# Fitting a minibinder to a YdcF family protein

A lone tryptophan, set on a strand among loops and helices, marks the binding site on this YdcF family protein from Paracoccaceae. The binder is a helical protein of 75 residues. All structures and binding effects here are computed, not measured.

Target sequence: MLSDIDKPTALILGAAVWPGGEPSPTLARRTAHAIGLYHAGHVGRIMGCGGLGTHPPTEAALIARLCGEAGIPEDRILVEDRSTSTRENLRNAKALLPEAARVVIVTDPYHAPRARLIAWQIGLRATTSSPGWDQIGPKQRRRHVPREALALAAVLLRLR

Starting binder: SDEEDKAELQREYNDYSEEEKKVVSSTDPEFKKRVKKRAKETTKELGKGNPELAELITSFFKLVYKLLDIVPFEQ

Modelled complex:
């Protein structure tokens, strides 16, 4: 196992918080995946990203609570609680991390290509890790995948 | 449920940049024409010297062309 210093930081991209401070299925799925990476020794810290949406708490605060409940030590949990978009998640996380930090972006498989391309554009050293497609139902795929393909095209075309 | 799925889809939409939103939801024919022109130029540039990459990029943008008006934009 790599030492904790040499391990990347898992960066959890935000998603909706539901009434009563409950994680949306998307937020829960991403958070659970990152917790799994930590316990498997693949990452040394977890940073939750995302500010206040319709319902408190902030997305990042909820992620941090879930990580603590899963046994991740408080000094291994970081919070970025101001961002409201994927690009802001990544820019703000980069600003909170050492210049040479390596990151594993934790998000859903349909979103990972766009997140990775944005990370590359802003100079963030990143790979992605996602829950399996089997956790993404057919209705969710039909609703998310086409929009992400179009958004990815928008990001790709701006590389010029 | 469908309502929960739609709510999550809306949250994901709110996460897009303004430019991404334009591509995801625009019905403006002139904007779509610009997207198609930029896509052809980008495919040529990125695929130069690598026929497998050119084919992949071409296939991706063919999908994009089909999607430009069918992704639901619902509130």
């Amino acid at each position: 196992m790599l030492s904790d210093i040499d391990k990347p930081t898992a960066l959890i991209l935000g998603a909706a918080v539901w009434p009563g401070g409950e994680p949306s299925p998307t937020l829960a799925r991403r958070t659970a995946h990152a917790i799994g990476l930590y316990h498997a020794g693949h990452v040394g810290r977890i940073m939750g990203c995302g500010g206040l949406g319709t319902h408190p708490p902030t997305e990042a605060a909820l992620i941090a609570r879930l990580c603590g409940e899963a046994g991740i030590p408080e000094d291994r949990i970081l919070v970025e609680d101001r961002s409201t978009s994927t690009r802001e998640n990544l820019r703000n996380a980069k600003a909170l991390l050492p210049e040479a930090a390596r990151v594993v972006i934790v998000t859903d498989p349909y979103h990972a290509p766009r997140a990775r391309l944005i990370a590359w554009q802003i100079g963030l050293r990143a790979t992605t890790s996602s829950p399996g497609w089997d956790q993404i139902g057919p209705k969710q795929r039909r609703r998310h995948v086409p929009r992400e393909a179009l958004a990815l095209a928008a990001v790709l075309l701006r590389l010029r | 449920s469908d309502e929960e799925d739609k709510a999550e889809l809306q949250r994901e939409y709110n996460d897009y940049s303004e430019e991404e939103k334009k591509v995801v939801s625009s019905t403006d024919p002139e904007f779509k024409k610009r997207v198609k022109k930029r896509a052809k130029e980008t495919t040529k540039e990125l695929g130069k010297g690598n026929p497998e990459l050119a084919e992949l990029i071409t296939s991706f943008f063919k999908l994009v062309y089909k999607l430009l008006d069918i992704v639901p934009f619902e509130q």

Each round edits the parent, the best binder so far, and is judged against it.

## The charged contacts of binder helices 1 and 2

Problem: How does predicted affinity change with arginine in place of Glu20, in helix 2?

Solution: It falls. Glu20 forms a salt bridge with target Arg114 and rests against target Ala151, Ala154 and Val155. Arginine only grazes Ala154, and the binder shifts, plausibly because like charges now meet.

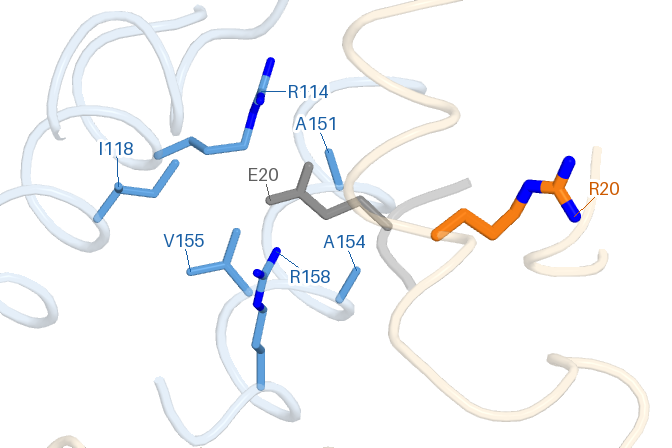
Arginine (orange) in place of Glu20 (gray), with target Arg114, Ala151, Ala154 and Val155 in blue. Here and below, any dashes link polar atoms that lie close in one sampled model; only those that persist from model to model count as bonds in the text.

Problem: Does glutamate in place of Asp2, in helix 1, compromise predicted binding?

Solution: Yes. Asp2 pairs with target Lys139 and Arg143, whereas glutamate finds no lasting partner. The charge is unchanged, so side-chain length probably matters.

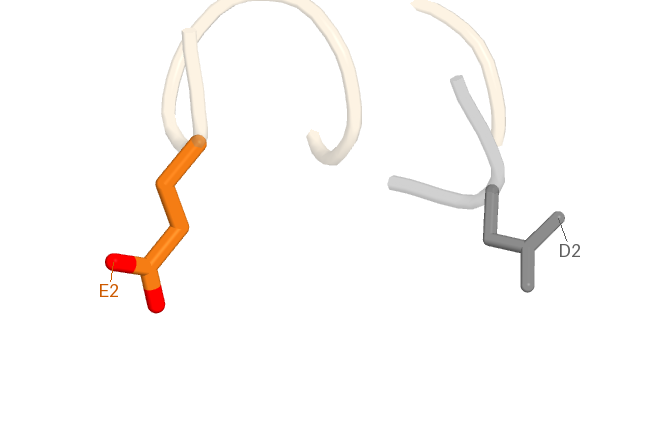
Glutamate in place of Asp2, with the old binder overlaid on the new pose and no target residue near enough to draw.

Problem: With glutamine in place of Glu12 and tryptophan in place of Thr42, would the binder hold more firmly?

Solution: No, less firmly, by prediction. In helix 1, glutamine gives up a salt bridge to target Arg30 and hydrogen-bonds to target His144. In helix 3, position 42 moves from target Leu157 to Leu156. Neither edit can be blamed alone.

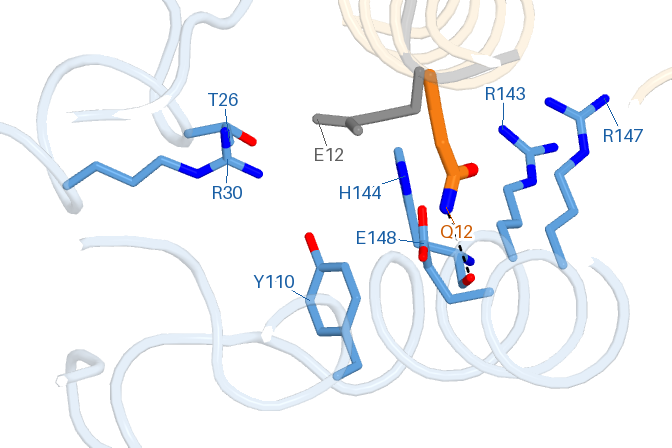
Glutamine in place of Glu12, with target Arg30, His144, Arg147 and Glu148.

## Along the target's hydrophobic helix

Problem: What happens to predicted affinity with asparagine in place of Phe61, in helix 4?

Solution: It falls sharply. The ring covers target Ala153, Leu156 and Leu157, while asparagine scarcely reaches Leu157. A small polar group likely leaves this oily patch poorly covered.

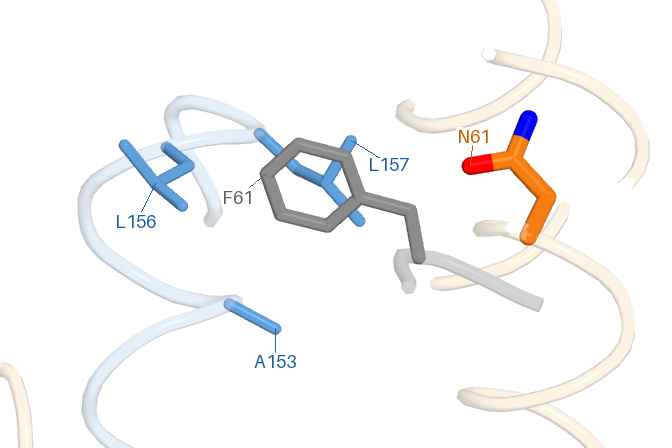
Asparagine in place of Phe61, with target Ala153, Leu156 and Leu157.

Problem: Is predicted binding compromised by valine in place of Ala39, in helix 3?

Solution: Yes. Both residues merely brush target Leu157, so local contacts do not explain the loss. Farther away, binder Glu8 stops packing against target Trp18 and Ser24.

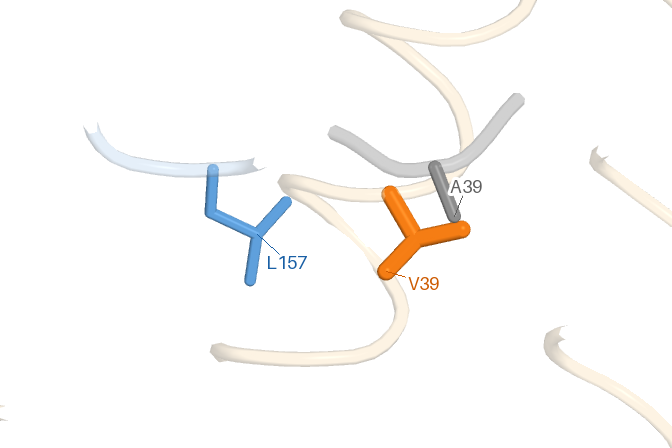
Valine in place of Ala39, with target Leu157.

Problem: Would tyrosine in place of Glu20, together with valine in place of Leu46, give a firmer hold?

Solution: No, the predicted hold is weaker. Tyrosine loses the bridge to target Arg114 and lies against target Arg147 and Leu150 as the binder shifts. In helix 3, valine trades a faint touch on target Leu156 for packing against Trp120. Either edit could be responsible.

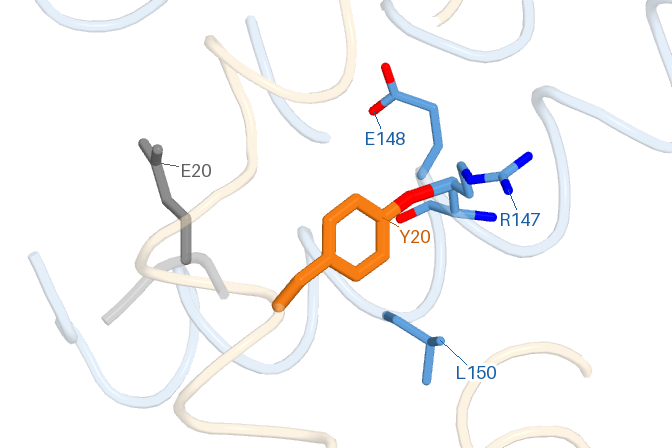
Tyrosine in place of Glu20, with the old binder overlaid on the new pose, beside target Arg147, Glu148 and Leu150.

Problem: How does predicted affinity respond to alanine in place of Asp5 and aspartate in place of Glu20?

Solution: It drops steeply, and the binder cannot be placed reliably. Alanine removes the helix 1 charge that pairs with target Arg143, and aspartate may be too short to bridge well to target Arg114. Both explanations are conjecture.

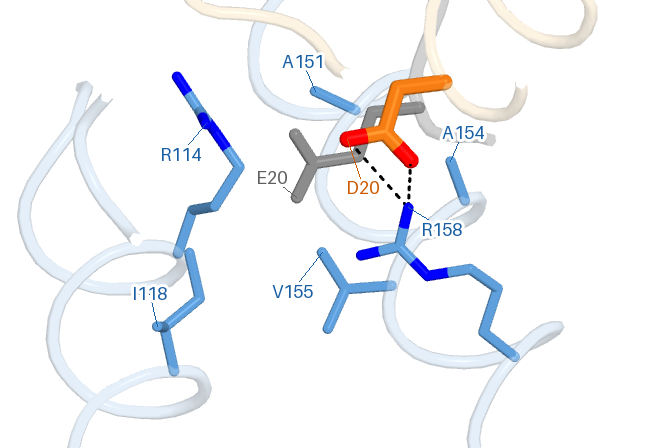
Aspartate in place of Glu20, with target Arg114, Ala151, Ala154 and Val155.

Problem: Do alanine in place of Val23 and asparagine in place of Glu45 compromise binding?

Solution: No, predicted binding is about the same, and the parent stays. In helix 2, alanine keeps contact with target Leu150 but loses Ala154, which binder Phe31 now meets, perhaps compensating. Position 45, in helix 3, has no stable partner either way.

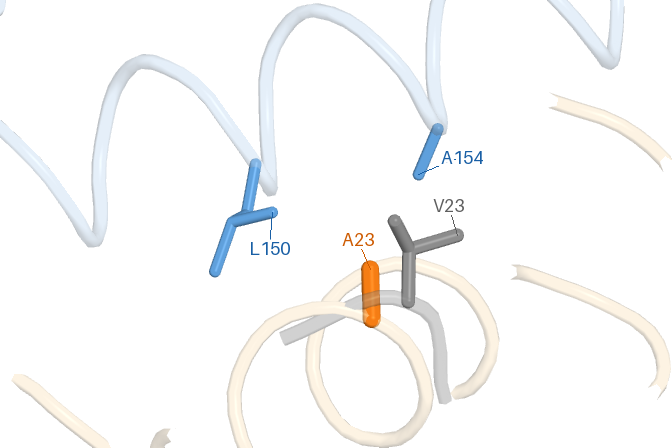
Alanine in place of Val23, with target Leu150 and Ala154.

Problem: Would the binder grip more firmly with lysine in place of Glu20?

Solution: No, the modelled grip loosens. Like arginine, lysine loses the bridge to target Arg114 and only skims target Ala154 as the binder moves. The variants so far suggest that this spot suits both glutamate's charge and its reach.

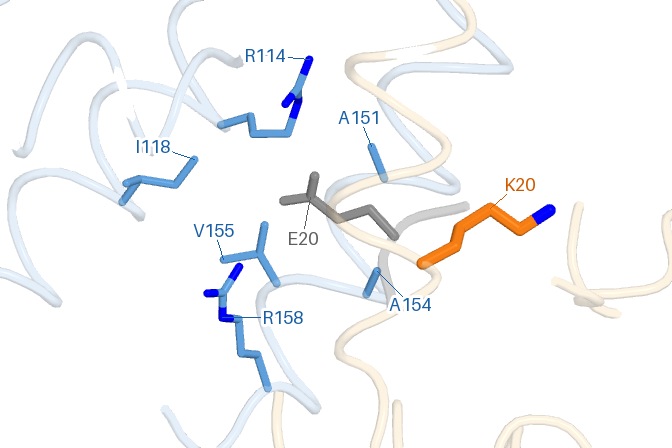
Lysine in place of Glu20, with target Arg114, Ala154 and Arg158.

Problem: What does leucine in place of Ile57, in helix 4, do to predicted affinity?

Solution: It raises it, and this design becomes the parent. Isoleucine has no persistent target contact, while leucine lightly touches target Leu156. Its different branching may fit better, though so faint a contact explains little. Elsewhere, binder Asp15 gains a salt bridge to target Arg114.

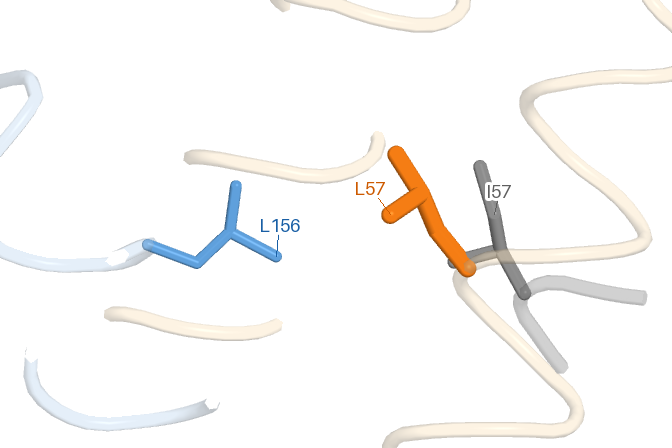
Leucine in place of Ile57, with target Leu156.

Problem: In this parent, does asparagine in place of Phe61 compromise predicted binding?

Solution: Yes, severely. Packing against target Leu156 and Leu157 dwindles to a slight touch on Leu157. A large loss in both parents points to a need for hydrophobic bulk here.

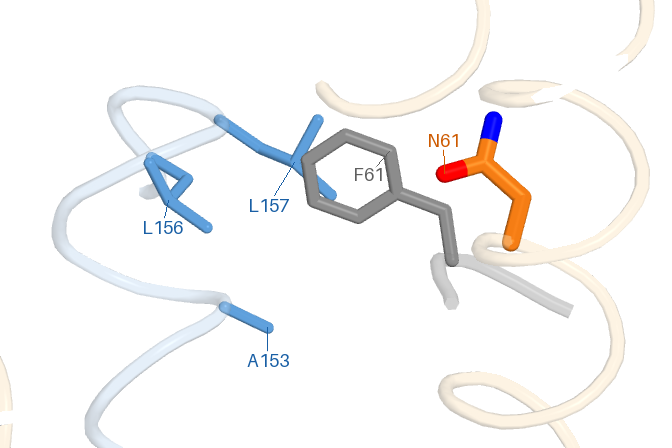
Asparagine in place of Phe61, beside target Ala153, Leu156 and Leu157.

## Binder helix 1 against the target's loops and strand

Problem: Would serine in place of Arg11 make the binder hold more tightly?

Solution: No, it is predicted to hold less tightly. Arginine lies along target Ala15 and Ala16 and forms a salt bridge with target Glu59. Serine keeps only the Ala16 contact, presumably lacking the length and charge for the rest.

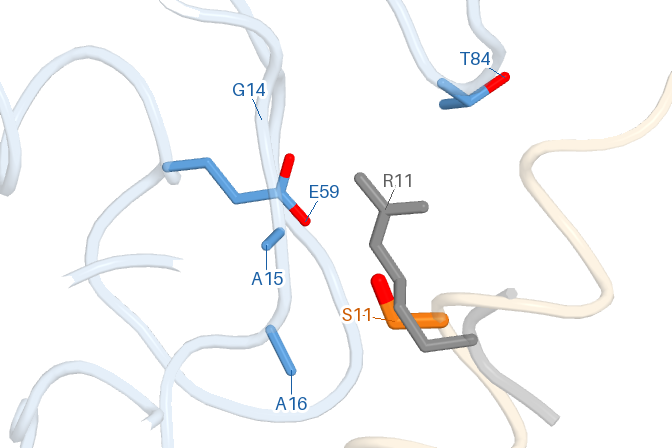
Serine in place of Arg11, with target Ala15, Ala16 and Glu59.

Problem: How does predicted affinity change with glycine in place of Asp15?

Solution: It rises, and the edit joins the parent. Asp15 packs against target Ser85 and Thr86, hydrogen-bonds to Thr86 and pairs with target Arg114. Glycine retains only the backbone-to-backbone bond with Thr86. Shedding the side chain may let the helix settle better: binder Ala7 now meets target Trp18, and binder Glu8 gains hydrogen bonds to target Ser24 and the Thr26 backbone.

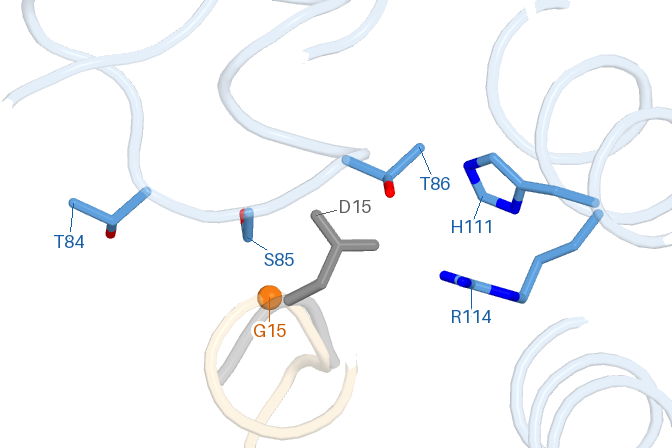
Glycine in place of Asp15, with target Ser85, Thr86 and Arg114.

Problem: Does aspartate in place of Glu4 compromise binding?

Solution: No, predicted binding holds about level, and the parent is kept. Either acid rests against target Trp18, so this contact seems to tolerate the shorter chain.

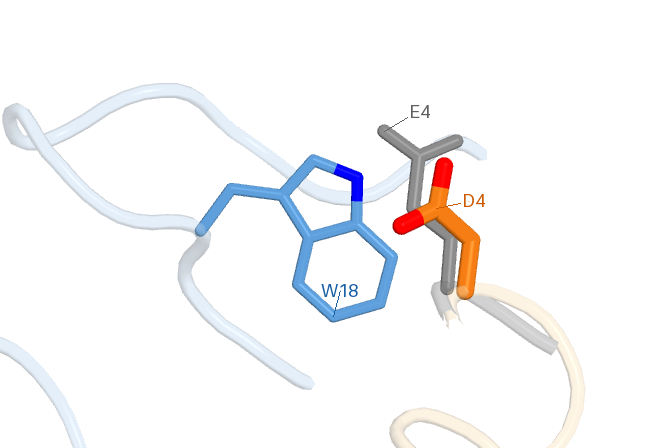
Aspartate in place of Glu4, with target Trp18.

## Around target His144 and Pro146

Problem: With alanine in place of Glu12 and leucine in place of Glu74, would the binder hold more firmly?

Solution: Yes, the computed hold is firmer, and both edits carry forward. Glu12 packs against target His144, which alanine hardly reaches. In the binder's tail, Glu74 has no regular partner, but leucine sits against target Pro146 while its backbone hydrogen-bonds to target Arg147. Anchoring the tail may help, though neither edit is tested alone.

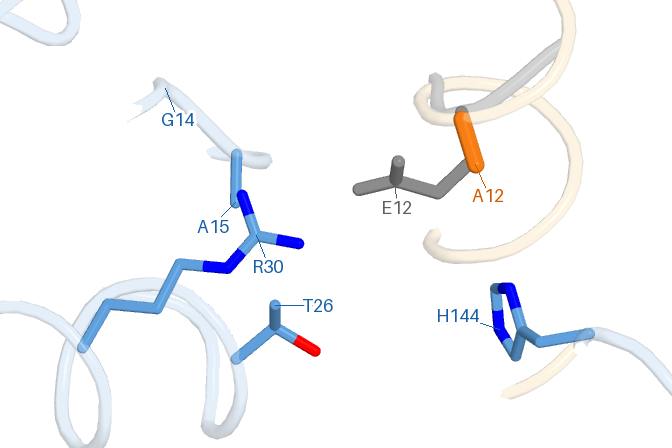
Alanine in place of Glu12, with target Thr26, Arg30 and His144.

Problem: What becomes of predicted affinity with arginine in place of Val71, in helix 4?

Solution: It falls. Valine nestles against target Pro146 and Leu150, and arginine keeps only Leu150. Binder Leu74 also loses its backbone bond to target Arg147. A long, charged chain probably fits this nonpolar spot poorly.

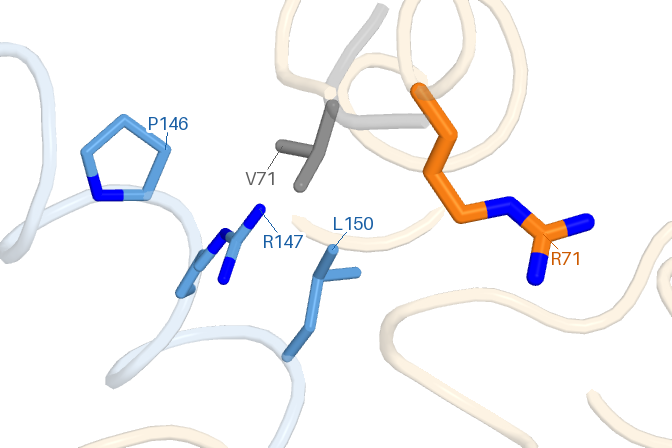
Arginine in place of Val71, with target Pro146, Arg147 and Leu150.

## The whole interface

The best design has alanine in place of Glu12, glycine in place of Asp15, leucine in place of Ile57 and leucine in place of Glu74. It is predicted to bind far better than the start, and its interface is modelled with confidence.

Final binder: SDEEDKAELQRAYNGYSEEEKKVVSSTDPEFKKRVKKRAKETTKELGKGNPELAELLTSFFKLVYKLLDIVPFLQ

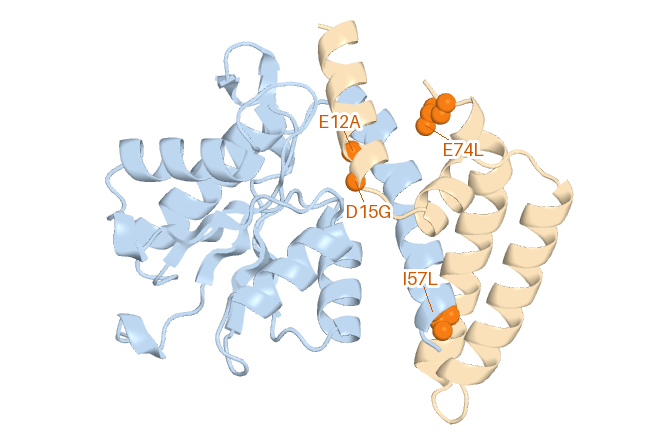
The final complex, with the target pale blue, the binder pale orange and side chains that differ from the start as orange spheres.

The predictions favor nonpolar cover along the target helix from Pro146 to Leu157. On the binder, that means a large hydrophobic residue like Phe61 and a compact one like Val71, alongside Phe60, Val64, Leu67 and Leu68, with leucine preferred to isoleucine at position 57.

They also favor matched charges of suitable reach: binder Glu20 for target Arg114, binder Arg11 for target Glu59, and binder Asp2 for target Arg143. Glycine is preferred to aspartate at binder position 15, and binder Ala12 and Leu74 are supported as a pair.

The binder edits to avoid, by these predictions, are a positive charge at 20 or 71, a small polar residue at 11 or 61, a longer acid at 2 and added bulk at 39.